Biochemist: The target is UPF0235 protein DCL60_01710 from an Armatimonadota bacterium: MVVSGMSDSVKLKVRVNPRSSVNRVTGWQGGTLSVKLTAPPVEGAANKACIEFLAKVLGVKKSQLVLLSGTTSREKIFQVDGLSHEELRRRINSAC

The starting binder is an antibody Fv, numbered sequentially along its heavy chain (HC) and light chain (LC): VH: QVQLQESGPGLVKPSETLSLTCTVSGGSISGRFWSWIRQPPGKGLEWIGYIFRSGWTNYNPSLKSRVTISVDTSKKQFSLKLSSVTAADTAVYYCARLEKKGYILNPAIWGQGTMVTVSS VL: QSALTQPASVSGSPGQSITISCTGTSSDVGGLAVVSWYQQHPGKAPKFMIYDVSKRPSGVSNRFSGSKSGNTASLTISGLQAEDEADYYCSSHGDDIPFAFGGGTKLTVL

In silico complex, binder last:
């Protein structure tokens, strides 16, 4: 039995610039998405803020995001459930 | 109560493909992260990869060129194929269900493990 | 790969408390990093003992506790018992690896 949607997850590399004046997608730098977040870079604030912001930008639930790398780093890798690579880029570019 | 059981040949010849199956009982296979982890004799644990849903995979970069993980939802099974094996691939192989705690994955439920020896 | 450093062995007597360390960097143990712990008896699969530094999965005794300070995570076992004799592994994120394990610590109960 084959379940539809076999390729419905994608890796997203993100570079976070915390302590900014606004939450904003600033663009792509190669294969890495650059974002600004108002949250401070301490404790769990940056990770939570990043997940909330990405979920909003991508139009997905927070539960569709898994942090794969970069718990304490400004450079993070997420698994995003429920989007193709093409659809993810389209939604990101619309937010720029 | 979810239980996992590995099965497959215990002996594999060099250069051939190691092939294992994990059978899941007592729970749903859908919507979960299913992983393979191995432990060479007397050594530590190494993550091999995981499969999410029916096809999205994430593999250890050091093994990625040789690894295929797949799932058969109707049989409640997922599998590992590791190609071109050498003696360095001799290990106990575990299947596991990962749990997502917040946004982090952990191998929370483990199978019993099966020893695979690579030898002529 | 993560370079989580654990002592090769520790020992204690019944009734004592012992601590197993797991030392890494600010990126895998320190700061906001999360650390998990596993117990493995000889010939058995690892058992999930601690997640998110200090939380216990259901069914794990409160004799097992986790903490961290700086870049060192610790597993503390109080009221040491003979059945606690096992190998213990910490884990955290590795480089492009969702969970990477330390080298393990053999606990001997004297």
């Amino acid at each position: 039995m084959v379940v539809s949607g076999m390729s419905d997850s994608v890796k997203l590399k993100v570079r976070v610039n915390p302590r900014s004046s606004v939450n904003r997608v600033t663009g792509w730098q190669g294969g890495t998405l650059s974002v600004k977040l108002t949250a401070p870079p301490v404790e769990g604030a940056a990770n939570k803020a990043c997940i909330e912001f990405l979920a909003k930008v991508l139009g997905v639930k927070k539960s569709q995001l898994v942090l794969l790398s970069g718990t304490t780093s400004r450079e993070k890798i997420f698994q995003v459930d429920g989007l193709s690579h093409e659809e993810l880029r389209r939604r990101i570019n619309s937010a720029c | 109560q979810v239980q996992l059981q590995e099965s497959g040949p215990g002996l594999v010849k060099p250069s051939e493909t190691l092939s294992l199956t994990c059978t899941v009982s007592g729970g749903s296979i859908s919507g979960r992260f299913w992983s393979w982890i191995r432990q060479p004799p007397g050594k530590g644990l190494e993550w091999i990869g995981y499969i999410f849903r029916s096809g999205w995979t994430n593999y250890n970069p050091s093994l990625k060129s040789r690894v295929t993980i797949s799932v058969d939802t109707s049989k409640k099974q997922f599998s590992l194929k590791l190609s071109s094996v050498t003696a360095a691939d001799t290990a106990v192989y575990y299947c596991a269900r990962l749990e997502k705690k917040g946004y982090i994955l952990n191998p929370a439920i483990w199978g019993q493990g099966t020893m695979v020896t690579v030898s002529s | 790969q993560s370079a989580l450093t654990q002592p090769a062995s520790v020992s204690g007597s019944p009734g004592q408390s012992i601590t197993i360390s797991c030392t890494g960097t600010s990126s895998d143990v320190g700061g906001l990093a999360v650390v998990s712990w596993y117990q493995q008896h000889p010939g058995k699969a690892p058992k999930f003992m601690i997640y998110d530094v200090s939380k216990r999965p259901s069914g794990v005794s409160n004799r097992f506790s986790g903490s961290k300070s700086g870049n060192t995570a610790s597993l503390t076992i109080s009221g040491l018992q003979a059945e606690d004799e096992a190998d213990y592994y910490c884990s955290s994120h590795g480089d492009d690896i969702p969970f990477a394990f330390g080298g393990g610590t053999k606990l001997t109960v004297l």

How does it sit?

Structural biologist: All structures and binding outcomes here are computed, not measured. HC W56 in CDR-H2 lies across target strand residues S9, K11 and Q79, while HC Y50 hydrogen-bonds to Q79 and HC R53 forms a salt bridge with target D81. In CDR-H3, HC Y103 pairs backbones with target L67 and reaches helix residues N47 and I51. The LC loops meet the target around E43, T71 and T72.

Biochemist: Is LC G31P, in CDR-L1, an improvement or a regression?

Structural biologist: A predicted improvement, and it becomes the current lead. The glycine has no lasting contact, whereas proline rests against target E43 and may stiffen the loop. The pose also shifts: HC F33 gains target L68, HC F52 moves from target D81 to S9, and HC W56 adds target V10. The Q79 hydrogen bond and D81 salt bridge go, so the benefit may not be purely local.

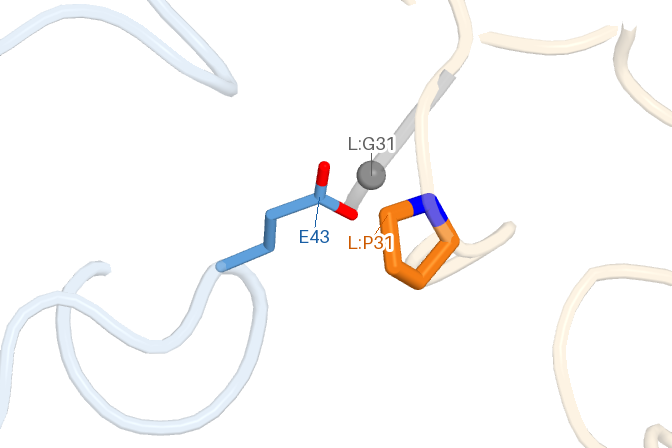
LC G31P beside target E43, with the old side chain gray, the new one orange and target residues blue. Each close-up shows one of several predicted models, with close polar atoms joined by dashes; some don't hold up in repeat predictions, and the text doesn't count them.

Biochemist: Is HC Y103R, in CDR-H3, an upgrade?

Structural biologist: No, a large predicted downgrade. Tyrosine hydrogen-bonds to target N47 and nestles among N47, K48, I51 and L67. With arginine, the complex cannot be placed reliably. A flexible positive side chain presumably suits neither the greasy I51 and L67 nor the positive K48.

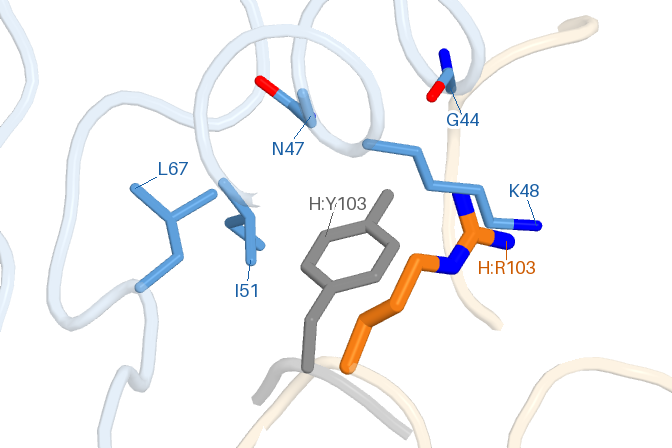
HC Y103R laid onto the earlier design's pose, with target G44, N47, K48, I51 and L67.

Biochemist: Is the binder worse after HC Y103H?

Structural biologist: Yes, it is predicted to bind far worse. Histidine keeps target I51 and the L67 backbone pairing, and finds backbone hydrogen bonds to K62 and L65. But it loses N47, K48 and the packing against L67. I infer that the smaller ring cannot bridge helix and strand as tyrosine does.

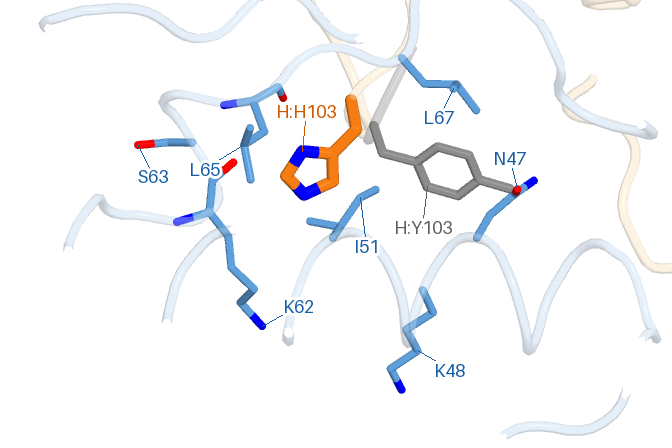
HC Y103H among target N47, K48, I51, K62, S63, L65 and L67.

Biochemist: Would ordering HC Y50W, in CDR-H2, give me a better binder?

Structural biologist: No, a much worse one, by prediction. In the current lead, this tyrosine only grazes target L68, yet tryptophan leaves no dependable pose. The larger ring may crowd neighbouring binder residues.

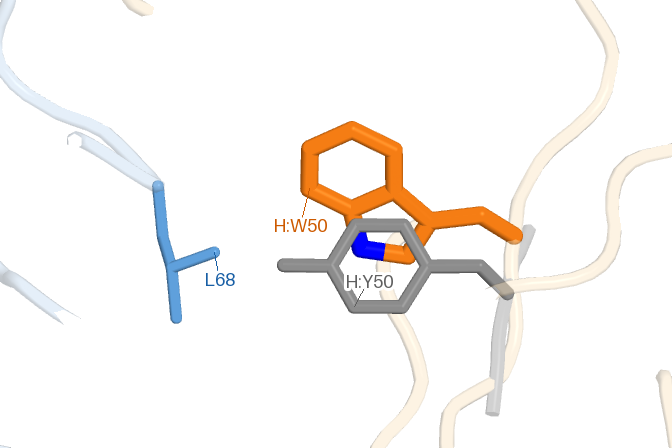
HC Y50W near target L68.

Biochemist: Is HC I104V, in CDR-H3, likely to harm binding?

Structural biologist: No, it is predicted to be beneficial, and it joins LC G31P in the current lead. Both side chains merely brush target V66 and L67. Elsewhere, HC R53 gains a hydrogen bond to the target S9 backbone, and LC P31 loses E43. Removing a methyl group may let the loop settle, though the local contacts don't explain the gain.

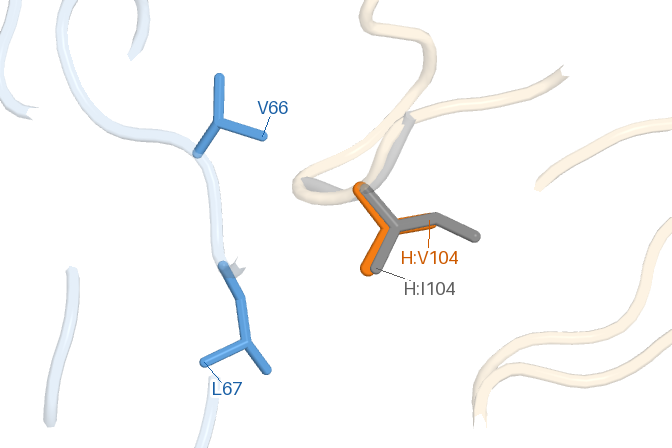
HC I104V beside target V66 and L67.

Biochemist: I'm thinking about LC D52Y, in CDR-L2. Worth it?

Structural biologist: Probably not; binding is predicted to fall steeply. The aspartate holds no persistent target contact, but with a bulky, neutral tyrosine there, no trustworthy pose emerges. The contacts offer no explanation.

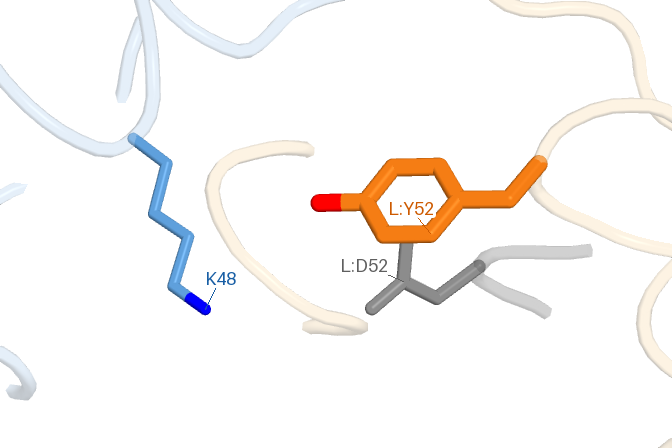
LC D52Y near target K48.

Biochemist: Is LC D52W an improvement or a regression?

Structural biologist: A large predicted regression. Tryptophan doesn't engage the target either, and the pose moves. HC F52 and R53 return to target D81, while HC F33 loses target L68, HC R53 loses its S9 bond, and LC D95 no longer presses against target T72. Recovering the salt bridge apparently isn't enough.

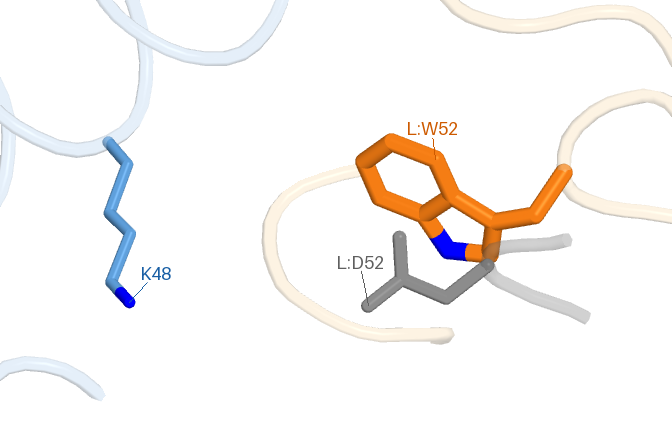
LC D52W near target K48.

Biochemist: Is LC D52S an upgrade?

Structural biologist: No, a big downgrade in the predictions. Serine also stays clear of the target. The pose shifts, costing the bonds from HC R53 to target S9 and from LC H93 to target T71. Since small and large replacements both suffer, bulk alone cannot be the cause. Aspartate may shape the loop, or its charge may attract nearby target K48.

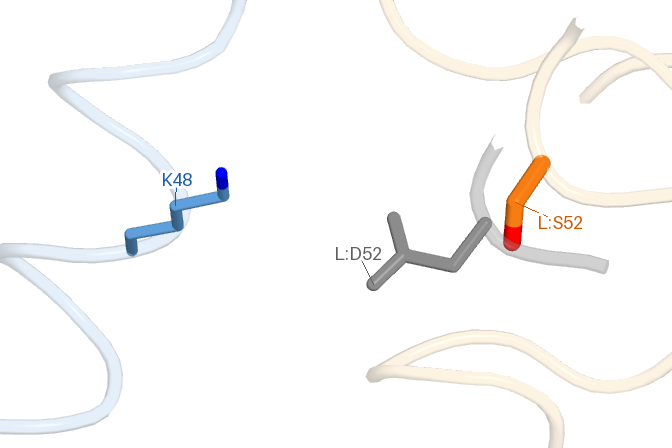
LC D52S near target K48.

Biochemist: Is the binder worse after HC Y50F?

Structural biologist: Yes, predicted binding is much worse. Phenylalanine skims target L68 just as tyrosine does, and LC P31 even regains target E43, so the contacts don't account for it. Only the hydroxyl is missing, which suggests it helps organise the binder itself.

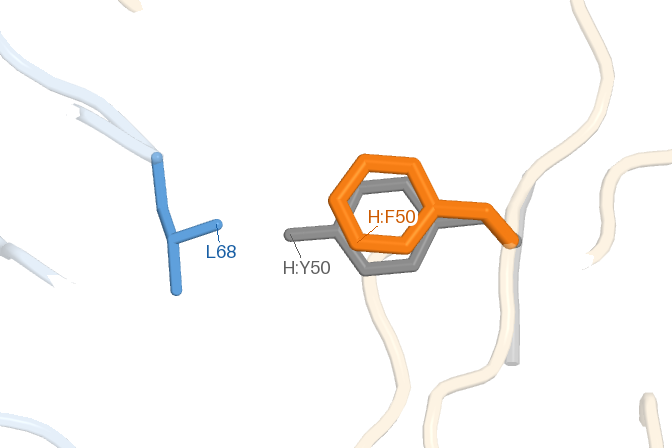
HC Y50F near target L68.

Biochemist: Would ordering HC F33V, in CDR-H1, give me a better binder?

Structural biologist: No, expect a far worse one. Phenylalanine covers target L68 and Q79, and with valine the docking becomes uncertain. The short, branched side chain probably cannot span those strand residues as a flat ring can.

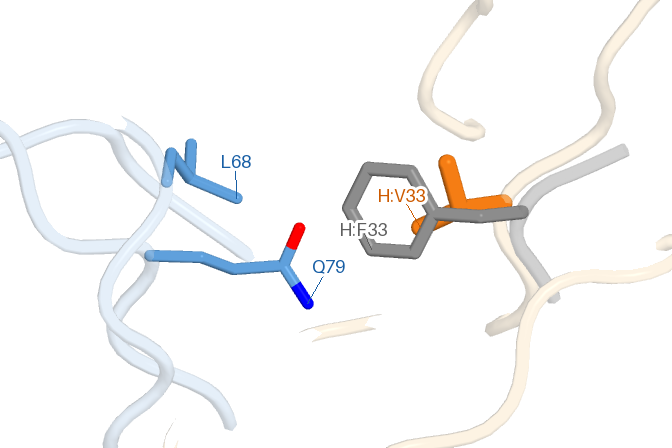
HC F33V with target L68 and Q79.

Biochemist: Is LC D96R, in CDR-L3, likely to harm binding?

Structural biologist: No, it is predicted to help, and the current lead takes it on alongside LC G31P and HC I104V. Neither aspartate nor arginine stays in touch with the target, but neighbouring LC D95 gains packing against target S73. Reversing the charge may relieve repulsion between adjacent aspartates and position D95 better.

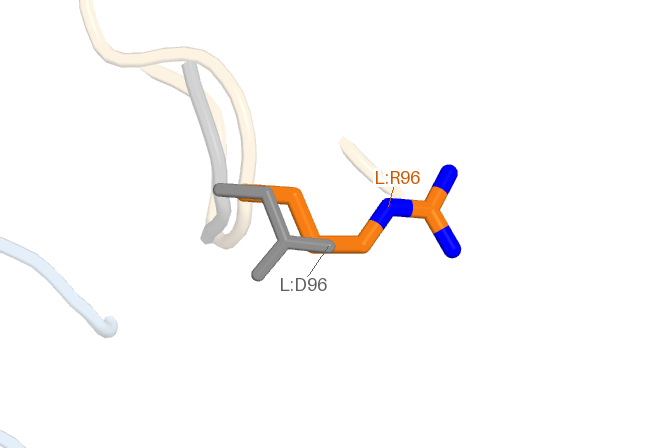
LC D96R, with no target residue close enough to be drawn.

Biochemist: What about HC F52Y, in CDR-H2? Worth it?

Structural biologist: Probably not; binding is predicted to drop. Either ring lies against target S9, and the added hydroxyl finds no hydrogen bond on the target. A salt bridge appears between LC K68 and target E43 without rescuing the design. Burying an unpartnered polar group might be the cost.

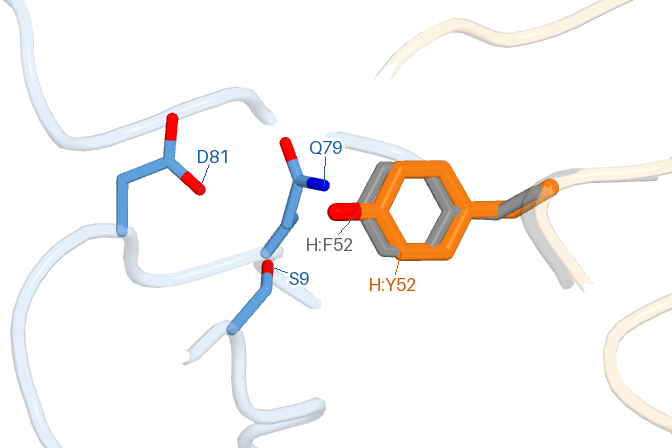
HC F52Y with target S9, Q79 and D81.

Biochemist: Is LC A33V, in CDR-L1, an improvement or a regression?

Structural biologist: A severe regression, as modelled. Alanine fits against target E43, whereas valine leaves it and only glances off T71 and T72. LC L32 takes up target V42, E43 and T72, but LC H93 loses its packing against T71 and LC D95 against S73. The extra bulk seems to rearrange CDR-L1 at the expense of CDR-L3.

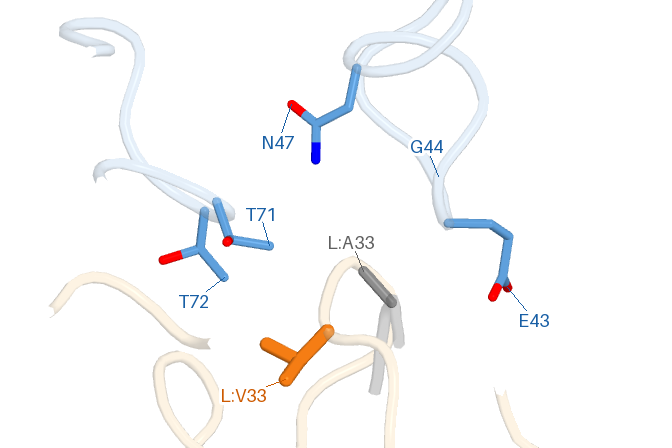
LC A33V among target E43, G44, N47, T71 and T72.

Biochemist: Is LC V34Y, also in CDR-L1, an upgrade?

Structural biologist: No, a major predicted downgrade. Valine has no regular target partner, while tyrosine hydrogen-bonds to target N47 and leans on T71. Meanwhile HC Y103 loses its N47 hydrogen bond and its packing against N47 and L67. The two tyrosines appear to compete, so the new contacts displace more valuable ones.

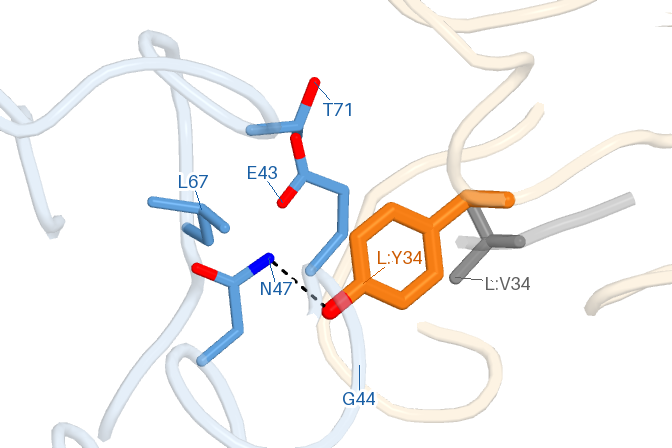
LC V34Y among target E43, G44, N47, L67 and T71.

Biochemist: Is the binder worse after HC Y50L?

Structural biologist: Yes, it is expected to bind far worse. Leucine gives up even the faint touch on target L68, and HC R53 loses its bond to the target S9 backbone. With tryptophan and phenylalanine also faring badly, this position seems to need tyrosine's shape and hydroxyl together, perhaps to support the surrounding loops.

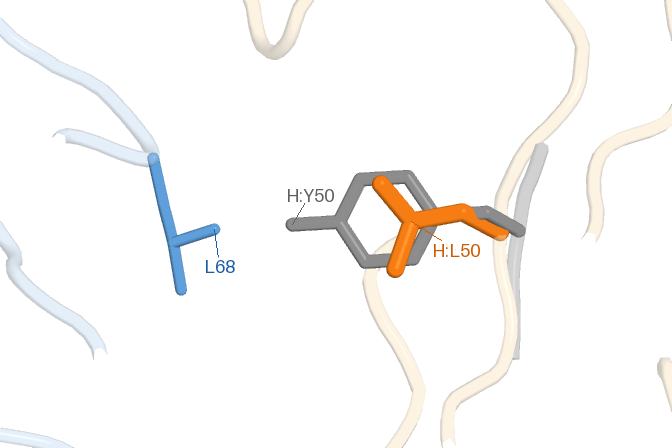
HC Y50L near target L68.

Biochemist: Which design comes out best overall?

Structural biologist: The one carrying LC G31P/HC I104V/LC D96R. It is predicted to bind far better than the start, with a confidently modelled interface: VH: QVQLQESGPGLVKPSETLSLTCTVSGGSISGRFWSWIRQPPGKGLEWIGYIFRSGWTNYNPSLKSRVTISVDTSKKQFSLKLSSVTAADTAVYYCARLEKKGYVLNPAIWGQGTMVTVSS VL: QSALTQPASVSGSPGQSITISCTGTSSDVGPLAVVSWYQQHPGKAPKFMIYDVSKRPSGVSNRFSGSKSGNTASLTISGLQAEDEADYYCSSHGDRIPFAFGGGTKLTVL

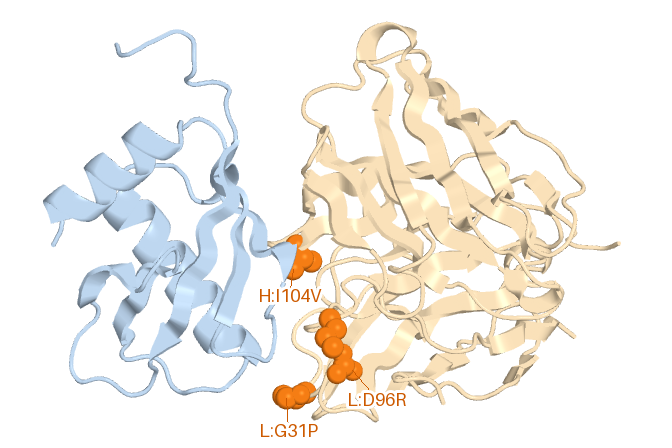
The whole final complex, with the target pale blue, the binder pale orange and side chains that differ from the start as orange spheres.

Biochemist: So what does this target want from a binder?

Structural biologist: The predictions favor tyrosine at HC 103, bridging target N47, K48, I51 and L67 while pairing with the L67 backbone. They favor aromatic cover over the strands: HC F33 on target L68 and Q79, HC F52 on S9, and HC W56 across S9, V10, K11, L68 and Q79. HC R53 bonds to the target S9 backbone, and HC K100 and L105 flank target V66, though those three and W56 have no variants to test them.

The LC does best with compact P31 and A33 against target E43. LC H93 and D95, also unvaried, grip the target loop from G70 to S73, largely through hydrogen bonds. Positions with little direct contact matter too: the predictions prefer tyrosine at HC 50, valine at HC 104, aspartate at LC 52 and arginine at LC 96.

They disfavor shrinking HC F33, swapping HC Y103 for a smaller or charged residue, adding a hydroxyl to HC F52, and enlarging LC A33 or V34, where new contacts come at the cost of established ones.